# A nanobody against a gamma-butyrobetaine hydroxylase-like domain

The starting design is a 125-residue nanobody that sits with its CDR3 loop along two strands of the target, a bacterial protein containing a gamma-butyrobetaine hydroxylase-like N-terminal domain. The sequence used may be just one domain of that protein.

Target: MSPQKLEIENSDTLKITWNDNSVDKIKLVDLRKNCPCAICSSQEPGSDEMIVRRYIDSQVQVASISPVGQYAINIIWKDGHNTGIYEYDYLKELAGKFKVN

Starting design: QVQLQESGGGLVQPGGSLRLSCAASGLTSSTNALGWFRQAPGKEREFVAMIDWDDGNTDYADSVKGRFTISRDNGKNTVYLQMDSLKPEDTAVYYCAAGPFWIRGIGNERSFDSWGQGTQVTVSS

Computed backbone of the complex, before any changes:
Amino acid sequence: MSPQKLEIENSDTLKITWNDNSVDKIKLVDLRKNCPCAICSSQEPGSDEMIVRRYIDSQVQVASISPVGQYAINIIWKDGHNTGIYEYDYLKELAGKFKVN
Amino acid sequence: QVQLQESGGGLVQPGGSLRLSCAASGLTSSTNALGWFRQAPGKEREFVAMIDWDDGNTDYADSVKGRFTISRDNGKNTVYLQMDSLKPEDTAVYYCAAGPFWIRGIGNERSFDSWGQGTQVTVSS
């Protein structure tokens, strides 16, 4: 399963059309919150700790998207964060988890 | 390997027309976007146009809308850029590019992973 088309909708949503013509949509903020890089993935909530994560616009706006092999994309954010490699299976997982109702 | 060869560049007067061709070889089922970029001297390479290789949908940079037309010849694996009403600011090296997915709304060269060597277009009186 690989993407054939990527689009930014409403300045806040990544729309993915897969090669079987199915469509997934993922909010950019959910992609940023779930960035799989070592730095982002090391953030685990404490049991009683209240952590308020504030995102400014440049942290959740996409500057570019690059293919990585035939299995992933690298998302480069406008704040310069560029270490997230989102495998296609992971994008499918996120789309299922964060479905907009 | 995807290989891209541009042709059709040249010198043309303002208001003139030119048609660029890009011959592609080695296209695979994972190649879903072909497009054109350009780079003027001293400037960064910029997006011009792209076409969805499956359904033929197109996208254009604002600076060329209404003057340039991207098209394809499926039988020859060839992409064209018809350039009408040319202006001196259109002077650049024009590059053909291919990538694994079509990207709308981002317009960034990093989504393309195969590139031609470029063809010069000069618009001058």

Residues are numbered sequentially along each chain, not by an antibody scheme. The binder's Trp102 and Arg104 pair, backbone to backbone, with the target strand running from Gln4 to Ile8. Its Phe101 lies against target Pro3, Gln4, Leu6, Ile65, Pro67 and Ile73, a largely nonpolar surface, and its Ile106 meets target Ile8, Val62 and Ile65. All structures are computed, and every effect comes from comparing predicted interfaces rather than from measurement.

## CDR3 along the target strands

Trial 1 makes the replacement Ser111→Arg in the starting design, at a CDR3 serine that only grazes target Ile65 and Pro67. The change is predicted to diminish binding. The variant cannot be placed reliably on the target, possibly because a long, charged side chain fits poorly beside these nonpolar residues.

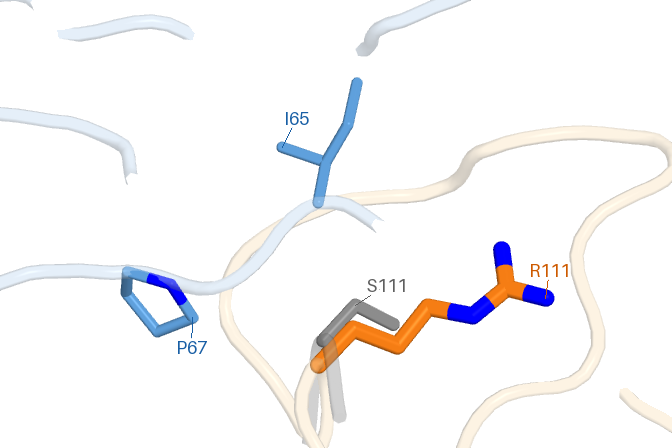
Ser111→Arg near target Ile65 and Pro67, with the old side chain in gray, the new one in orange and target residues in blue. These views use one predicted model apiece and draw its polar contacts as dashes; only those that persist from model to model count as bonds in the text.

Trial 2 tests Trp102→Phe. The tryptophan forms backbone hydrogen bonds with target Gln4 and Leu6 and rests against Lys5. Predicted affinity rises sharply, and this becomes the best design so far. Phenylalanine keeps the same contacts, while binder Arg110 loses its contact with target Ser64. The contacts do not explain the gain, though a smaller aromatic ring may sit more easily against the lysine's aliphatic stem.

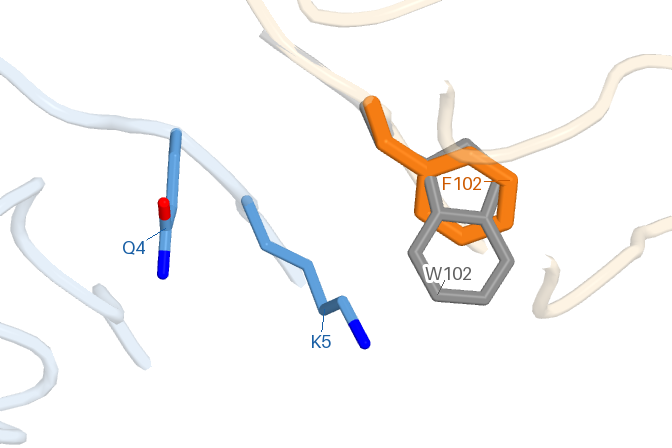
Trp102→Phe beside target Gln4 and Lys5.

Trial 3, built on the Phe102 design, combines Asp54→Leu + Phe102→Leu + Arg104→His. Asp54, in CDR2, brushes target Gln4, and Phe102 pairs with the strand and covers Lys5. Arg104 hydrogen-bonds to the target's Leu6 backbone and forms a salt bridge with Glu7. Predicted affinity falls steeply, and no dependable binding mode emerges. Histidine is shorter than arginine and mostly uncharged, so it would be a poor partner for Glu7, but the three effects cannot be separated.

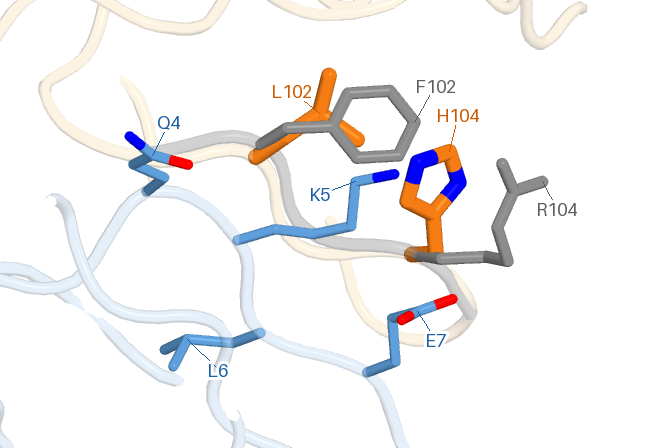
Arg104→His and Phe102→Leu along target Gln4, Lys5, Leu6 and Glu7.

Trial 4 makes Phe102→Gln alone, exchanging the ring that lies on target Lys5 for a flexible amide. This is predicted to diminish binding greatly. Gln102 retains the backbone pairing and the Lys5 contact, and binder Asp54 gains a hydrogen bond to target Gln4. However, the salt bridges from binder Asp55 to target Lys5 and from binder Arg104 to target Glu7 disappear, and Phe101 no longer touches target Gln4. The phenyl ring may therefore help to hold its neighbors in position.

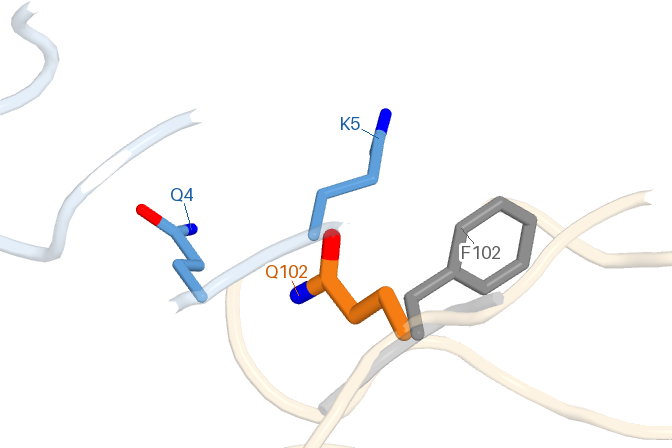
Phe102→Gln beside target Gln4 and Lys5.

Trial 5 tests Ser111→Met. In the best design so far, this serine forms a hydrogen bond with the backbone of target Ile65. A large fall in predicted affinity follows. Methionine merely skims target Ile65, Ser66 and Pro67, and the hydrogen bond is gone. Together with the arginine result, this suggests that the site has little use for a long side chain, whether charged or nonpolar.

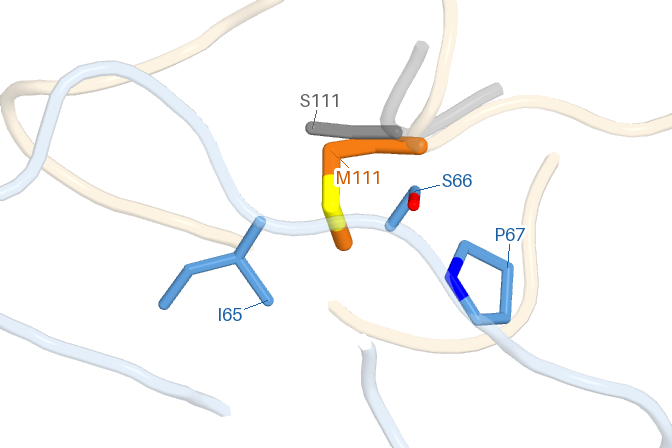
Ser111→Met near target Ile65, Ser66 and Pro67.

Trial 6 introduces Phe102→Asp + Asn108→Ile + Arg110→Lys, at CDR3 residues that touch target Lys5, Ser64 and Ile76, respectively. The combination is predicted to diminish binding severely. Asp102 keeps its backbone pairing and forms a salt bridge with Lys5, Ile108 makes no lasting contact, and Lys110 lies against Ser64. Elsewhere, binder Asp52 loses its own salt bridge with Lys5, and Arg104 loses both its backbone bond to target Leu6 and its salt bridge with Glu7. The new charge pair seems to displace an existing one while the strand pairing frays, although no single replacement can be blamed.

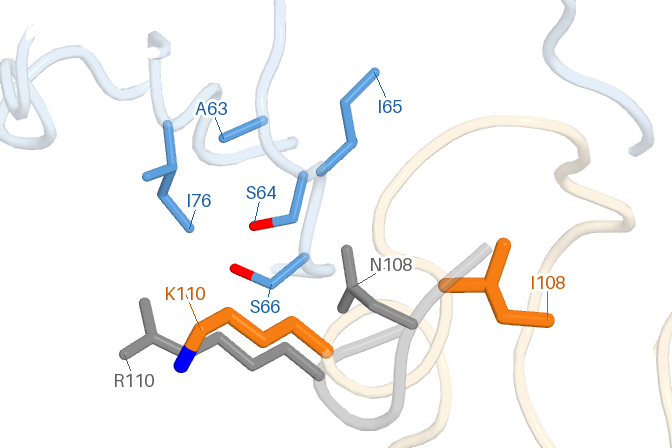
Arg110→Lys and Asn108→Ile near target Ala63, Ser64, Ile65, Ser66 and Ile76.

Trial 7 changes three consecutive strand-facing residues with Phe102→Gln + Ile103→Tyr + Arg104→Val. The originals contact target Lys5, Leu6 and Glu7, in that order. Predicted affinity drops a long way, and the binder's position becomes uncertain. Gln102 is already unfavorable alone, and valine cannot form a salt bridge with Glu7, so the result says little about tyrosine at 103.

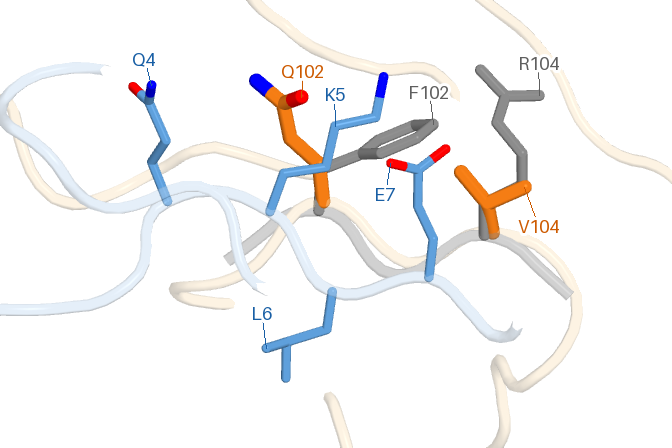
Arg104→Val and Phe102→Gln along target Gln4, Lys5, Leu6 and Glu7.

## The rim around Pro67, Gln4 and Ser64

Trial 8 makes Pro100→Arg near the start of CDR3, where the proline sits against target Pro67. The replacement is predicted to diminish binding substantially. Yet arginine still touches Pro67 and adds hydrogen bonds to target Gln70 and the backbone of Gly69. These contacts do not account for the loss; one possibility is that proline's rigidity shapes the loop just ahead of Phe101.

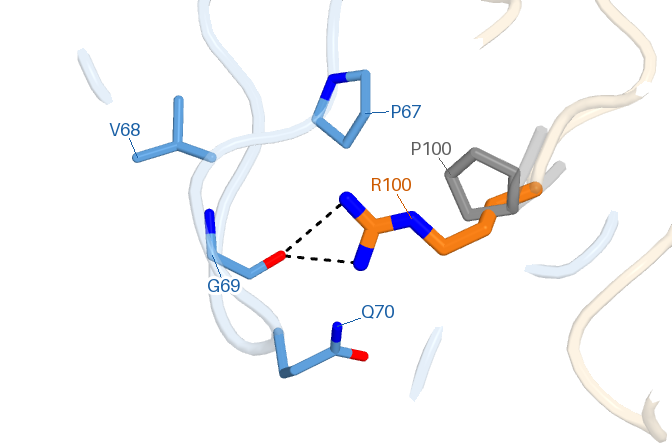
Pro100→Arg near target Pro67, Val68, Gly69 and Gln70.

Trial 9 tests Asn32→Gln, lengthening a CDR1 side chain that lies against target Gln4. Predicted affinity falls markedly, and the complex has no well-defined arrangement. Because the amide is retained and only a methylene group is added, the position may be sensitive to side-chain length.

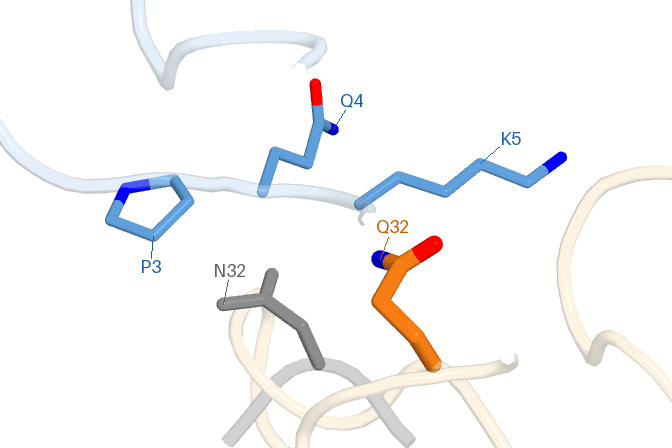
Asn32→Gln near target Pro3, Gln4 and Lys5.

In trial 10, Asn108→Leu replaces the CDR3 residue that rests on target Ser64. Here, too, predicted affinity falls, though less steeply. Leucine finds no persistent partner on the target, as with isoleucine in trial 6. A polar side chain probably suits this spot beside a serine better than a hydrocarbon does.

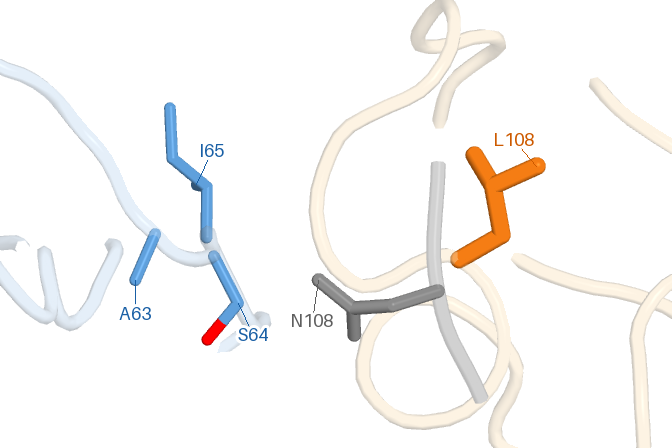
Asn108→Leu near target Ala63, Ser64 and Ile65.

Trial 11 joins Asp55→Tyr + Asn108→Lys + Arg110→Thr. Asp55, in CDR2, forms a salt bridge with target Lys5, while Asn108 and Arg110 touch target Ser64 and Ile76. Together the replacements are predicted to diminish binding strongly. The modelled placement is unreliable. Removing a negative charge beside Lys5 is a plausible cost, but the other two changes may also contribute.

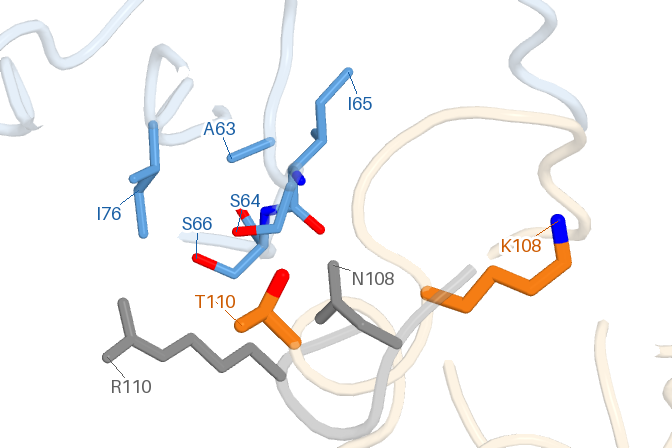
Arg110→Thr and Asn108→Lys near target Ala63 to Ser66 and Ile76, with the variant laid onto the earlier design's pose.

Trial 12 makes Ser111→Asp, at the serine that hydrogen-bonds to the target's Ile65 backbone. The fall in predicted affinity is large, and the binder cannot be positioned with confidence. Aspartate is short, but it is charged and cannot donate a hydrogen bond as a hydroxyl can. All three replacements tried here are consistent with a preference for a small, neutral, polar residue.

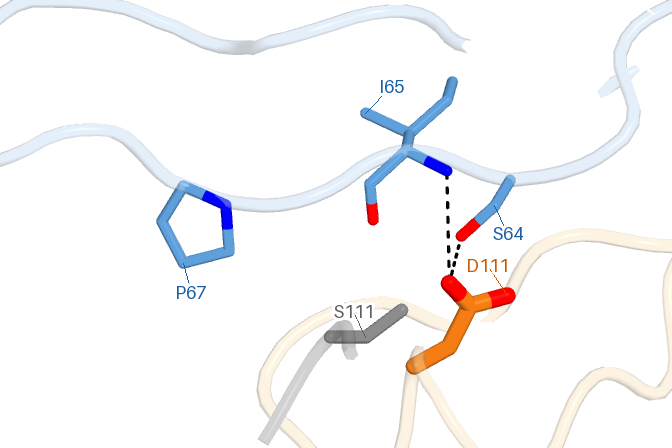
Ser111→Asp near target Ser64, Ile65 and Pro67.

## The two ends of the paired strand

Trial 13 tests Ile106→Pro. The isoleucine occupies the nonpolar patch formed by target Ile8, Val62 and Ile65. Predicted affinity falls heavily. Proline leaves that patch and only lightly touches target Ala63 and Ser64. It probably lacks the reach of a branched side chain, and its constrained backbone may also redirect the loop.

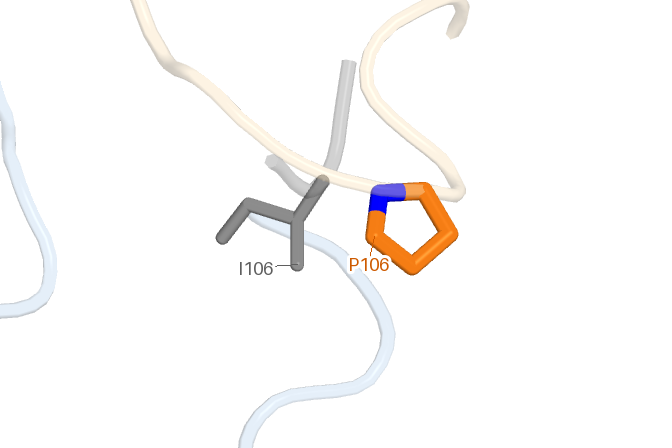
Ile106→Pro, with the old binder laid onto the new pose and no target residue close enough to be drawn.

Trial 14 makes Asp54→Asn in CDR2, where the aspartate has only a glancing contact with target Gln4. The replacement is predicted to boost binding and is carried forward alongside Phe102. Asn54 forms a hydrogen bond with Gln4. Its amide keeps the shape of aspartate but can both donate and accept, which likely suits a neutral glutamine partner. The bond may not be the whole explanation, since Asp54 also makes one in trial 4.

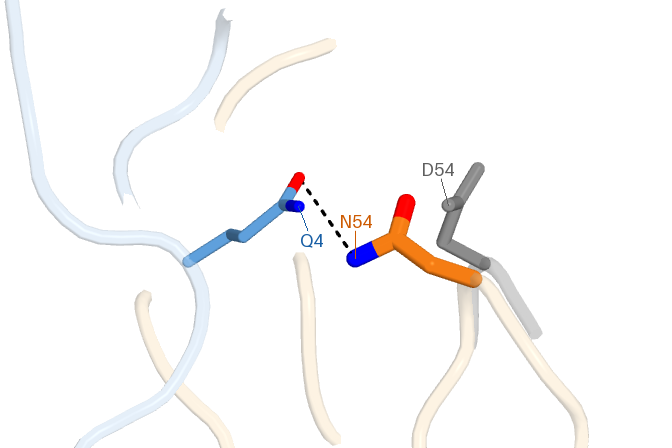
Asp54→Asn beside target Gln4.

Trial 15 adds Ile103→Leu + Ile106→Val + Arg110→Ser. In the best design so far, Ile103 touches target Leu6 and Ile65, Ile106 touches Ile8, Val62, Ser64 and Ile65, and Arg110 lies against Ser66. Predicted affinity rises, and all three replacements are kept. Leu103 retains its predecessor's partners, Val106 contacts just Ile8 and Val62, and Ser110 forms a hydrogen bond with the target's Ile65 backbone. The set may work by preserving nonpolar packing while trading a long, mobile side chain for a short hydrogen-bonding one, but the individual contributions are unknown.

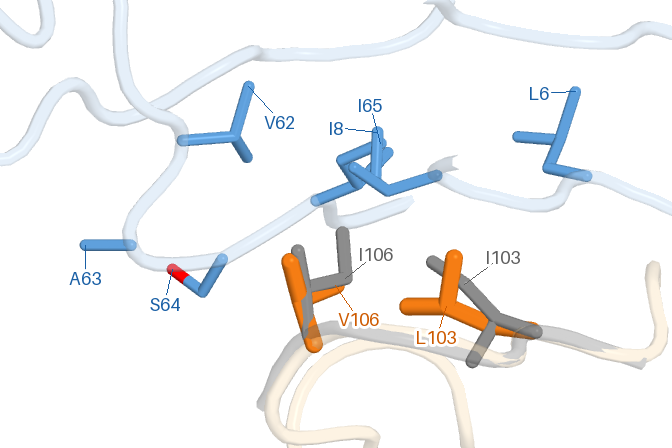
Ile106→Val and Ile103→Leu near target Leu6, Ile8 and Val62 to Ile65.

Trial 16 applies Asn32→Ser + Asp52→Tyr + Pro100→Trp to that design. Asn32 touches target Gln4, Asp52 forms a salt bridge with Lys5, and Pro100 rests on Pro67. These replacements are predicted to diminish binding greatly, and no convincing docked arrangement is found. The variant removes a charge partner for Lys5 and alters two positions that proved sensitive in single trials, so any of the three could be responsible.

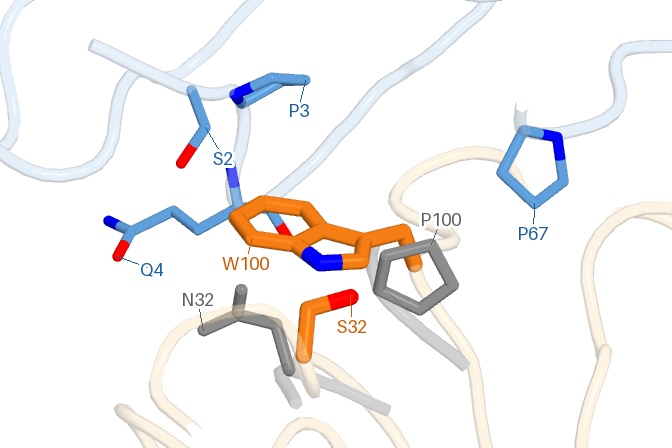
Pro100→Trp and Asn32→Ser near target Ser2, Pro3, Gln4 and Pro67, with the variant laid onto the earlier design's pose.

## The interface as a whole

The best design overall comes from trial 15 and carries Asp54→Asn + Trp102→Phe + Ile103→Leu + Ile106→Val + Arg110→Ser. Its predicted affinity is far above that of the starting design, and its interface is modelled with confidence.

Final design: QVQLQESGGGLVQPGGSLRLSCAASGLTSSTNALGWFRQAPGKEREFVAMIDWNDGNTDYADSVKGRFTISRDNGKNTVYLQMDSLKPEDTAVYYCAAGPFFLRGVGNESSFDSWGQGTQVTVSS

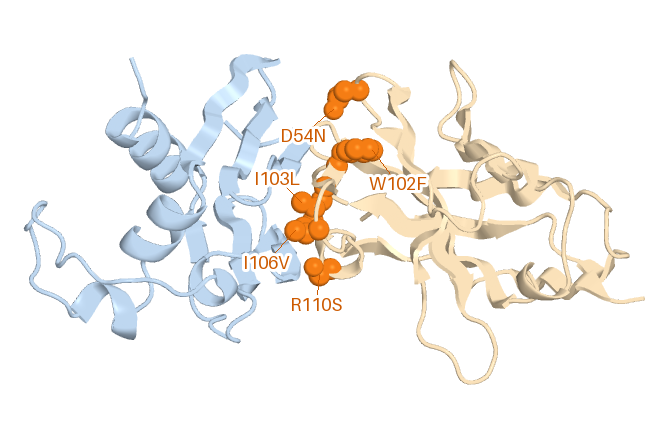
The whole final complex, with the target in pale blue, the binder in pale orange and side chains that differ from the start as orange spheres.

The predictions favor a binder whose CDR3 pairs through positions 102 and 104 with the backbone of target Gln4, Leu6 and Ile8. Phenylalanine is the preferred residue among those tried at 102. Phe101, which is never varied, covers the surface around target Leu6, Ile65, Pro67 and Ile73. Branched aliphatic residues at 103 and 106 extend that nonpolar contact to target Ile8 and Val62.

Around this core, the favored design matches the target's charges, with Asp52 and Asp55 facing Lys5 and Arg104 facing Glu7, although none of these is tested alone. Short amides at binder positions 32 and 54 meet target Gln4, Pro100 rests on target Pro67, and Ser110 bonds to the target's Ile65 backbone. Asn108 and Ser111 are also retained, though neither is among the main final contacts.

The predictions argue against polar residues at 102, proline at 106, leucine at 108, glutamine at 32, arginine at 100, and long or charged side chains at 111. They also give little reason to add a hydrogen bond or salt bridge at the expense of the strand pairing, the existing charge pairs or the likely shape of the loop.